Q: What surface of the target does the binder cover?

A: The target is a DUF4258 domain-containing protein from a Candidatus Woesearchaeota archaeon, possibly just one domain of it. The binder, an antibody Fv, covers a helical stretch, the adjoining strands and nearby loops, a surface where lysines and an arginine lie among hydrophobic side chains.

Q: These are the starting sequences.

Target: MNEIHFEVTSKLDKRVYVTKSRWELIIKTKHLEMEGKEKEVKGTLTNPDEIRQSVSDDSVYLYYKNYGRLLVSVVVKHKNGDGFIITAYYTDRIKEGKQFYKAK

Starting Fv: VH: EVQLQQSGTVLARPGTSVKMSCKASGYILKTATMHWVKQRPGQGLEWIGSIPPFYQSANYKQKFKGKAKLTAVTSASTAYMEVNSLTNEDSAVYYCTRDTEIIDFAYWGQGTLVTVSA VL: DIQMTQTTSSLSASLGDRVTIGCRASQDVIFFVNWYQQKPDGAVRLLIYYASSTASGVPSRFSGSGSGTHFSLTISNLEQEDIGTYFCHQVWFIPTTFGSGTKLEIK

Predicted complex (target, then binder):
């Protein structure tokens, strides 16, 4: 049930993962466009263009990477050195949080 | 700020259908998943299903497949739920609730009371 | 389906008290538990998301804790406006499921 779907070491040098059940929830009930997009999510975590920290929860980080017309956003809660993927989606702009990291 | 405004109380007869609405302000509906939740009198909350942005493809709890139909009109920022073949078991308050970019089930409508009686 | 168990169905407490409401998941949900307040008029408000994060506009006297299968909501320094029913909600598995609720009354 909580079997790992995938994990990577993020740009922040933290283990970030998603379970099969959470990934299923994301692609079935939240963001159908993310079905089959595991590679883009991993790339966003490992080589983001920008990372923002949530202003309402300082353990929540938003990783962004440009993939042409749209960005991929990956929302991660960092706890005890690990990171849990809360959700992922395509977006046309960065709305949330304050800048924590920006690629040159 | 996000506000969810639901349609008004429905008094319905058994065997008919009801279609209720949930209009969002503050965010474009096409960017946020809308969920629907049922609460029978004196009882707890039960997830009915969800309709994600862009695809208009709803997902349902098994017991509600064929009973509830979720749709959305993204240009009007409005989601709908239709409940068919009404019985007394369908008498409930129905809530819409909406995700943010971070938080699942973050904002809640005020609820629509549906009463089914002969 | 994942069962969310709130063993206390109602409780009565005095103004200024500290109360803790528990919730147990039948399987590991990591930290993906939300807490909601339902007012007597039926209005539902998110209090705590993902076990311990306080939602915007929620008084600091509300706090959440737990991980895995055991979760709690703590209300410190109870106020009259805290009357209502409190629900836990797991958002990790499909279908998402709620606890049966804990009704809080103020003496």
């Amino acid at each position: 049930m909580n079997e790992i779907h995938f994990e990577v070491t993020s740009k922040l040098d933290k283990r970030v993962y998603v379970t099969k059940s959470r990934w299923e929830l994301i692609i079935k009930t939240k963001h159908l466009e993310m079905e089959g997009k595991e590679k883009e999510v991993k790339g966003t975590l490992t080589n983001p263009d920008e990372i923002r920290q949530s202003v309402s929860d300082d353990s929540v980080y938003l990783y962004y990477k440009n993939y042409g017309r749209l960005l991929v956003s990956v929302v991660v809660k960092h706890k005890n050195g690990d990171g849990f993927i809360i959700t992922a989606y395509y977006t046309d702009r960065i709305k949330e949080g304050k800048q924590f990291y920006k690629a040159k | 700020e996000v506000q969810l405004q639901q349609s008004g109380t429905v008094l319905a007869r058994p065997g008919t259908s009801v279609k209720m609405s949930c209009k969002a302000s503050g965010y474009i509906l096409k960017t946020a998943t809308m969920h629907w939740v049922k609460q029978r009198p004196g009882q707890g909350l039960e997830w009915i299903g969800s309709i994600p942005p862009f695809y208009q493809s709803a997902n349902y709890k098994q017991k509600f497949k064929g009973k509830a139909k979720l749709t959305a009109v993204t240009s009007a920022s409005t989601a709908y739920m239709e409940v068919n073949s009404l019985t007394n078991e369908d008498s409930a308050v129905y809530y819409c609730t909406r995700d943010t970019e971070i938080i699942d089930f973050a904002y809640w409508g005020q609820g629509t009371l549906v009463t089914v009686s002969a | 389906d994942i069962q969310m168990t709130q063993t206390t169905s109602s409780l009565s407490a005095s103004l200024g008290d500290r109360v803790t409401i528990g919730c147990r998941a039948s399987q590991d949900v990591i930290f993906f538990v939300n807490w909601y307040q339902q007012k007597p008029d039926g209005a539902v408000r998110l209090l705590i998301y993902y076990a311990s994060s306080t939602a915007s506009g929620v008084p600091s006297r509300f706090s959440g804790s737990g991980s895995g299968t055991h979760f709690s909501l703590t209300i410190s320094n109870l106020e009259q406006e805290d009357i209502g029913t409190y629900f836990c909600h797991q958002v990790w598995f499909i279908p998402t499921t709620f606890g049966s609720g804990t009704k809080l009354e103020i003496k």

How should I read what follows?

A: All structures and outcomes here are computed predictions, unverified by measurement. Numbering runs sequentially along each chain, without an antibody numbering scheme. Each variant is compared with the reference, the best design up to that point.

Q: Is the predicted effect of light-chain serine 52 to aspartate on affinity positive, negative or null?

A: Positive, and this variant becomes the reference. Ser52, in CDR-L2, has no steady target contact. Aspartate only grazes target Lys77 and Lys79, but a negative charge beside two lysines plausibly attracts them even without close packing.

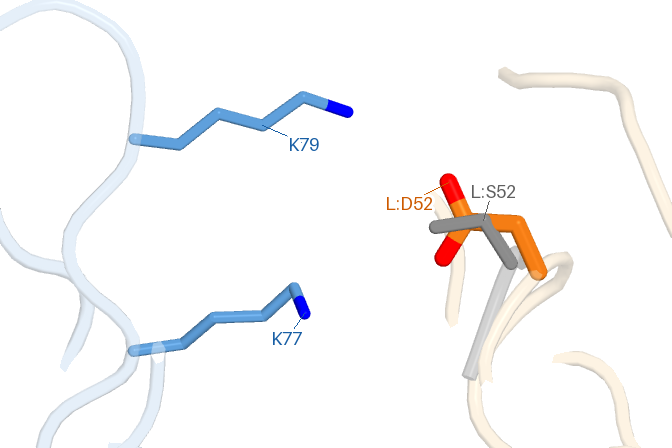
Light-chain serine 52 to aspartate near target Lys77 and Lys79, with the old side chain gray, the new one orange and target residues blue. Throughout, dashed lines are the polar contacts of just the one model drawn; the discussion ignores those that don't recur across predictions.

Q: Is light-chain tyrosine 50 to threonine worth synthesizing for tighter binding?

A: No, it is predicted to bind worse. The CDR-L2 tyrosine rests against target Ile86, whereas threonine contacts and hydrogen-bonds to target Lys77. That polar contact apparently cannot replace a broad ring covering a hydrophobic side chain.

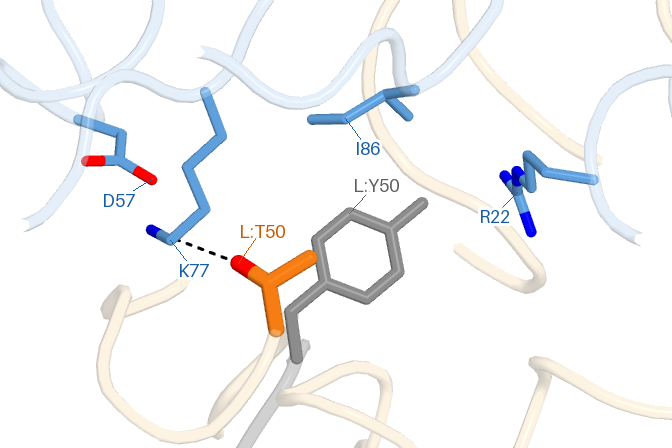
Light-chain tyrosine 50 to threonine, with target Arg22, Asp57, Lys77 and Ile86.

Q: Does light-chain tyrosine 49 to glutamine reduce the binder's hold on the target?

A: Yes, the modelled hold is reduced. This framework tyrosine hydrogen-bonds to target Ser56. Glutamine merely brushes Ser56 and Asp57, perhaps because it is too short and flexible to keep that bond.

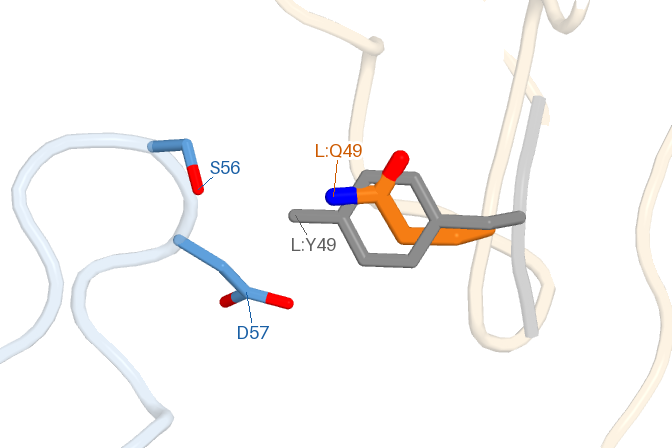
Light-chain tyrosine 49 to glutamine, with target Ser56 and Asp57.

Q: What effect does heavy-chain tyrosine 55 to histidine have on predicted affinity?

A: Essentially null, so the reference stays. Tyr55, in CDR-H2, lies against target Leu32 and Glu33 and hydrogen-bonds to the glutamate. Histidine keeps the Leu32 contact and the hydrogen bond, which suggests either polar ring can serve.

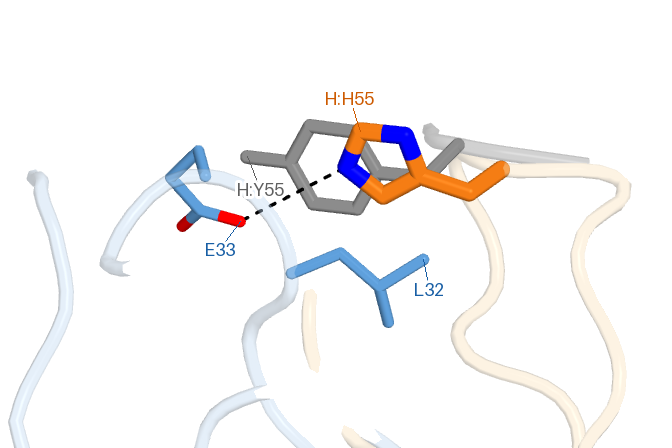
Heavy-chain tyrosine 55 to histidine, with target Leu32 and Glu33.

Q: Would heavy-chain lysine 30 to arginine be worth making?

A: Probably not; predicted binding looks unchanged. The CDR-H1 lysine forms a salt bridge with target Asp92, while arginine finds no lasting partner. That bridge seems to contribute little.

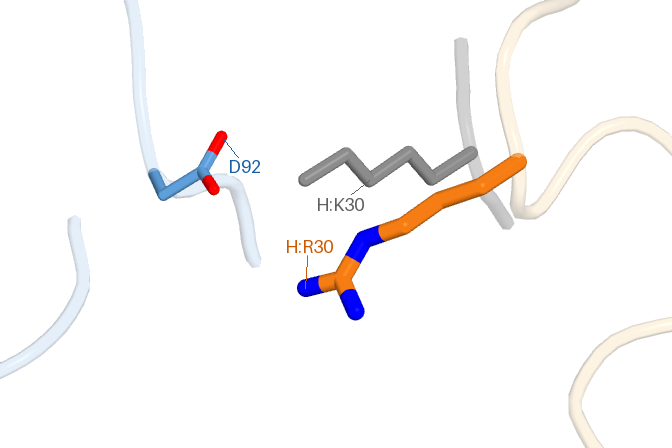
Heavy-chain lysine 30 to arginine, with target Asp92.

Q: How does light-chain phenylalanine 31 to tyrosine affect the hold?

A: The hold is expected to weaken. Phe31, in CDR-L1, leans on target Lys77. Tyrosine keeps that contact, hydrogen-bonds to the Lys77 backbone and also reaches target Lys79 and Phe84. These additions do not explain the setback, though partly burying a polar group may carry a cost.

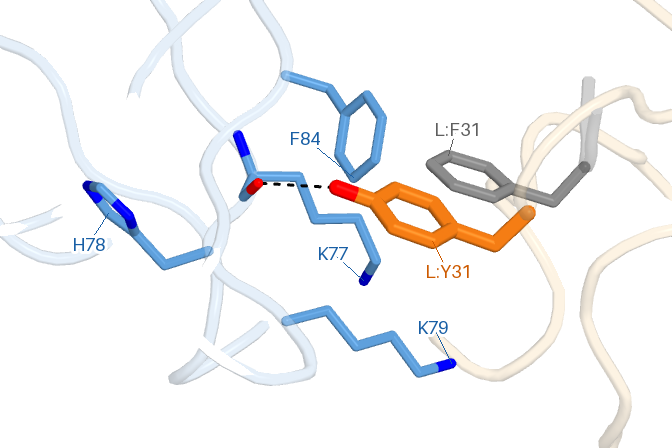
Light-chain phenylalanine 31 to tyrosine, with target Lys77, His78, Lys79 and Phe84.

Q: Is light-chain phenylalanine 31 to histidine positive, negative or null for affinity?

A: Negative, in the prediction. Histidine also extends from target Lys77 to Lys79 and Phe84, while light-chain Tyr49 loses its bond to target Ser56. Both polar rings trail phenylalanine, so this site probably prefers a nonpolar one.

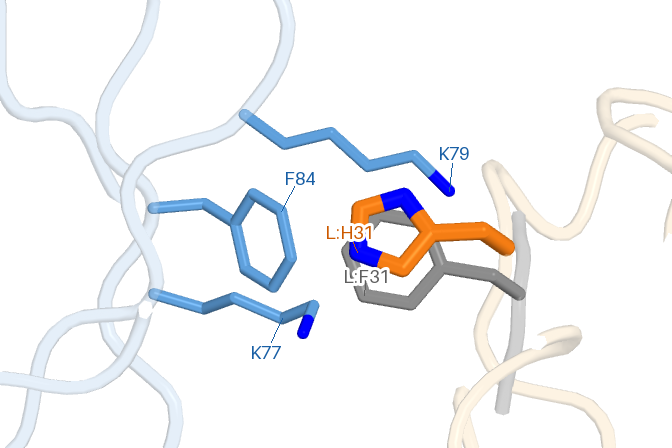
Light-chain phenylalanine 31 to histidine, with target Lys77, Lys79 and Phe84.

Q: If I want tighter binding, should I synthesize light-chain tyrosine 49 to leucine?

A: No, it is predicted to bind far worse. Leucine cannot make tyrosine's hydrogen bond to target Ser56. The variant cannot be placed on the target with confidence, so its new contacts are unknown.

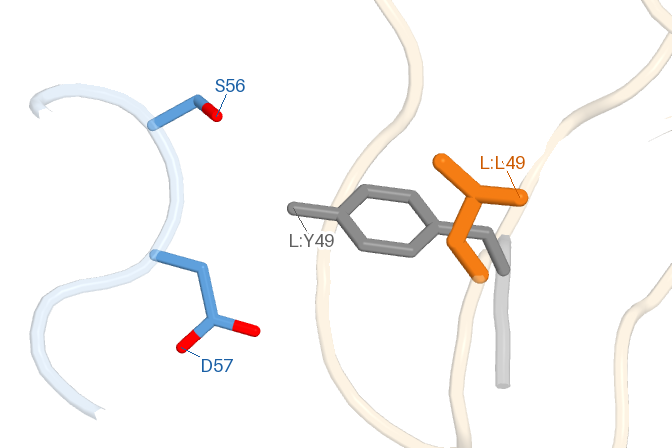
Light-chain tyrosine 49 to leucine, with target Ser56 and Asp57.

Q: Does light-chain phenylalanine 93 to histidine reduce the hold?

A: No, the modelled hold becomes firmer, and this is the new reference. Phe93, in CDR-L3, sits against target Met1, while histidine only skims Met1 and Ser21. The contacts offer no clear reason, though a more polar ring may suit this edge of the interface.

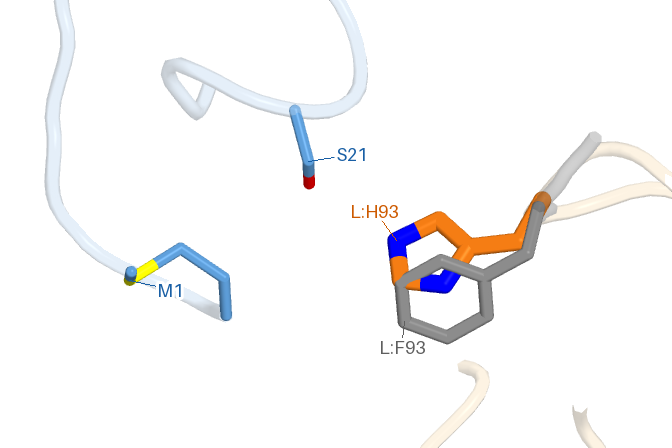
Light-chain phenylalanine 93 to histidine, with target Met1 and Ser21.

Q: Which way does heavy-chain proline 52 to lysine move predicted affinity?

A: Sharply down. The CDR-H2 proline nestles against target Leu32. Lysine spreads across target Thr29, Lys30 and Leu32 and hydrogen-bonds to the Thr29 backbone, but heavy-chain Asn59 loses touch with Thr29. The long side chain may crowd the site, and the loop may need proline's rigidity.

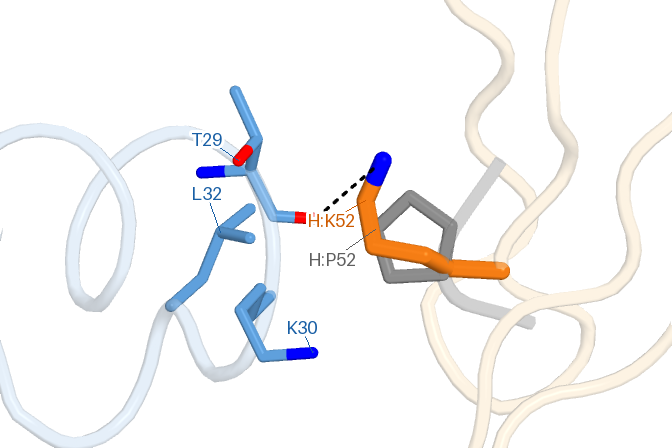
Heavy-chain proline 52 to lysine, with target Thr29, Lys30 and Leu32.

Q: Is heavy-chain aspartate 104 to glutamate worth synthesizing?

A: Probably not; computed binding is about the same. Asp104, in CDR-H3, forms salt bridges with target Arg22 and Lys30, and glutamate keeps both. Nearby contacts shift, but charge seems to matter more here than exact length.

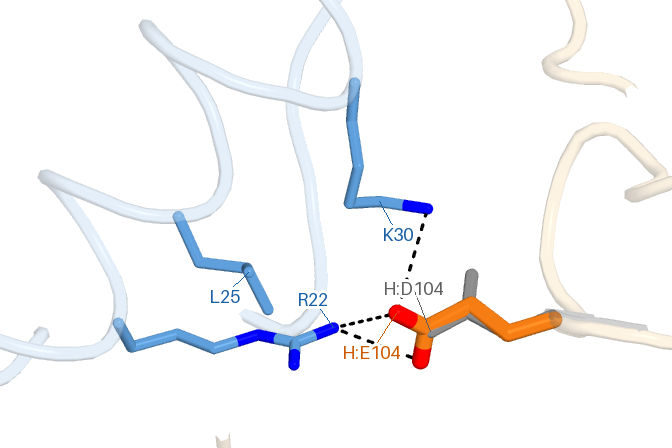
Heavy-chain aspartate 104 to glutamate, with target Arg22, Leu25 and Lys30.

Q: What happens to the hold with heavy-chain proline 52 to tyrosine?

A: It is predicted to become much weaker. Where proline touches only target Leu32, tyrosine spans Lys30 through Glu33 and hydrogen-bonds to Glu33, while heavy-chain Tyr55 loses its own bond to that residue. As with lysine, extra bulk or an altered loop shape could outweigh the added contacts.

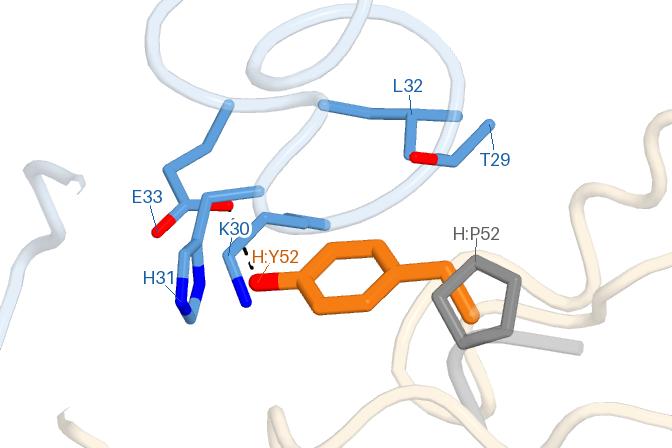
Heavy-chain proline 52 to tyrosine, with target Thr29, Lys30, His31, Leu32 and Glu33.

Q: Is the effect of light-chain serine 53 to histidine positive, negative or null?

A: Strongly negative for predicted affinity. The CDR-L2 serine hydrogen-bonds to target Asp57. Histidine retains that bond and adds one to target Lys77, so the contacts leave the drop unexplained. Its ring might disturb the pairing of Lys77 with light-chain Asp52.

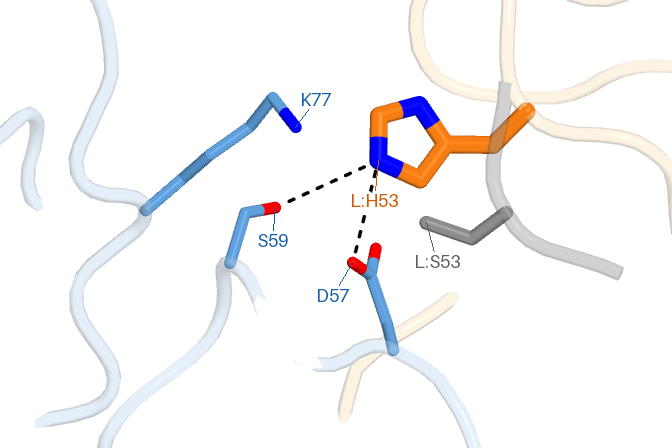
Light-chain serine 53 to histidine, with target Asp57, Ser59 and Lys77.

Q: Does heavy-chain aspartate 104 to serine merit synthesis for tighter binding?

A: No, much weaker binding is expected. The salt bridges to target Arg22 and Lys30 give way to a hydrogen bond with Lys30 alone. Since glutamate is tolerated, the missing negative charge is the likely cause.

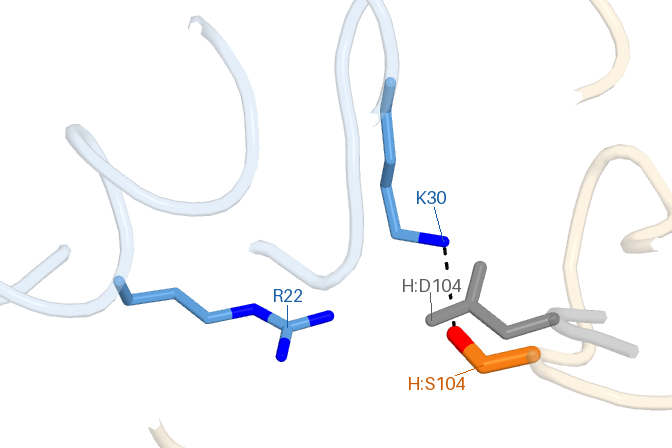
Heavy-chain aspartate 104 to serine, with target Arg22 and Lys30.

Q: Does light-chain tyrosine 49 to arginine loosen the hold?

A: Yes, greatly, in the model. The hydrogen bond to target Ser56 disappears, arginine makes no steady contact, and heavy-chain contacts rearrange. Glutamine, leucine and arginine all fall short, suggesting that tyrosine's rigid ring and hydroxyl are hard to replace.

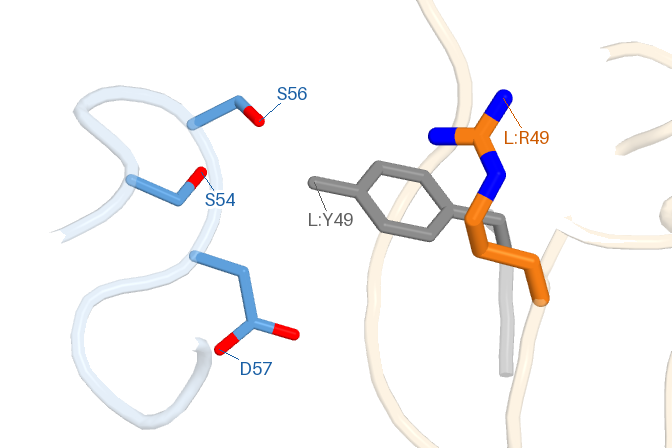
Light-chain tyrosine 49 to arginine, with target Ser54, Ser56 and Asp57.

Q: What is the predicted effect of light-chain phenylalanine 32 to histidine on affinity?

A: Negative. Phe32, in CDR-L1, fits against target Arg22, Phe84 and Ile86. Histidine keeps the first two but loses Ile86. A smaller, more polar ring probably covers this largely hydrophobic patch less well.

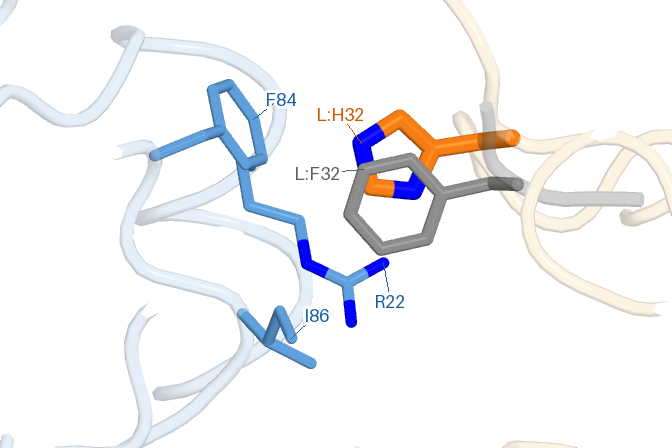
Light-chain phenylalanine 32 to histidine, with target Arg22, Phe84 and Ile86.

Q: Would light-chain aspartate 52 to tyrosine be worth making?

A: No, it is expected to bind far worse. In the current reference, Asp52 forms a salt bridge with target Lys77. Tyrosine lies against Lys77 and Lys79 but has no charge to offer them. Serine also trails aspartate, which supports a need for an acid here.

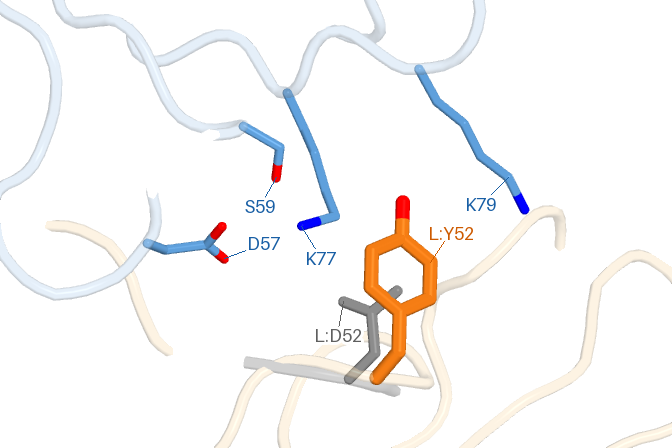
Light-chain aspartate 52 to tyrosine, with target Asp57, Ser59, Lys77 and Lys79.

Q: Does light-chain tryptophan 92 to glutamate reduce the hold?

A: No, the predicted hold is firmer, and this variant becomes the reference. The CDR-L3 tryptophan presses against target Thr19, Arg22 and Phe84. Glutamate instead hydrogen-bonds to Thr19 and Ser21, and its backbone bonds to that of Arg22. Light-chain Ile94 also gains contact with target Glu24 and Lys28. An acid plausibly suits the hydroxyls at the start of this helix and lets the loop settle closer.

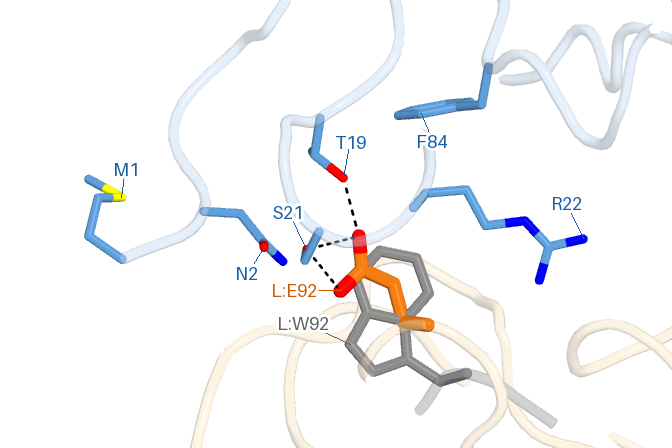
Light-chain tryptophan 92 to glutamate, with target Met1, Asn2, Thr19, Ser21, Arg22 and Phe84.

Q: Which design is best overall?

A: That last reference, which carries three light-chain mutations: serine 52 to aspartate, phenylalanine 93 to histidine and tryptophan 92 to glutamate. It is predicted to bind far better than the start, with a confidently modelled interface in which light-chain Asp52 bridges both target Lys77 and Lys79.

Final Fv: VH: EVQLQQSGTVLARPGTSVKMSCKASGYILKTATMHWVKQRPGQGLEWIGSIPPFYQSANYKQKFKGKAKLTAVTSASTAYMEVNSLTNEDSAVYYCTRDTEIIDFAYWGQGTLVTVSA VL: DIQMTQTTSSLSASLGDRVTIGCRASQDVIFFVNWYQQKPDGAVRLLIYYADSTASGVPSRFSGSGSGTHFSLTISNLEQEDIGTYFCHQVEHIPTTFGSGTKLEIK

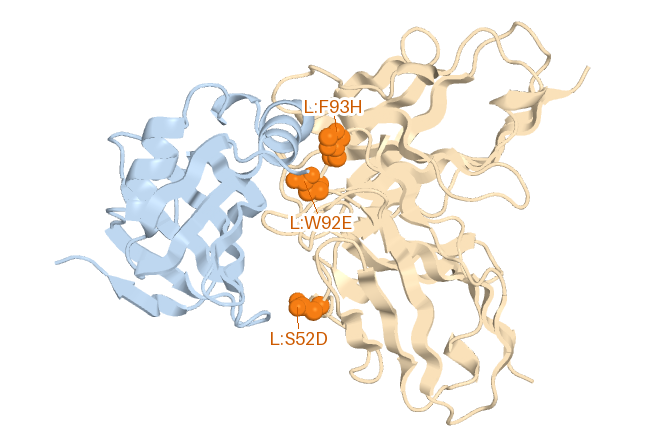
The whole final complex, with the target pale blue, the binder pale orange and side chains that differ from the start as orange spheres.

Q: What does this target want from a binder?

A: The predictions favor acids facing its basic residues: aspartate at light-chain 52 for target Lys77 and Lys79, and aspartate or glutamate at heavy-chain 104 for target Arg22 and Lys30. Heavy-chain Asp99 also pairs with that Lys30, though no variant tests it. Near target Thr19 and Ser21, they favor polar residues, with glutamate at light-chain 92 and histidine at 93.

They also favor keeping the light-chain aromatics: Phe31, Phe32 and Tyr50 around target Lys77, Phe84 and Ile86, and Tyr49 beside target Ser56. Heavy-chain 55 accepts tyrosine or histidine, and heavy-chain 30 lysine or arginine.

They argue against removing the acids at light-chain 52 and heavy-chain 104, making the light-chain phenylalanines more polar, or putting bulky residues in place of heavy-chain Pro52 and light-chain Ser53, even when doing so adds contacts.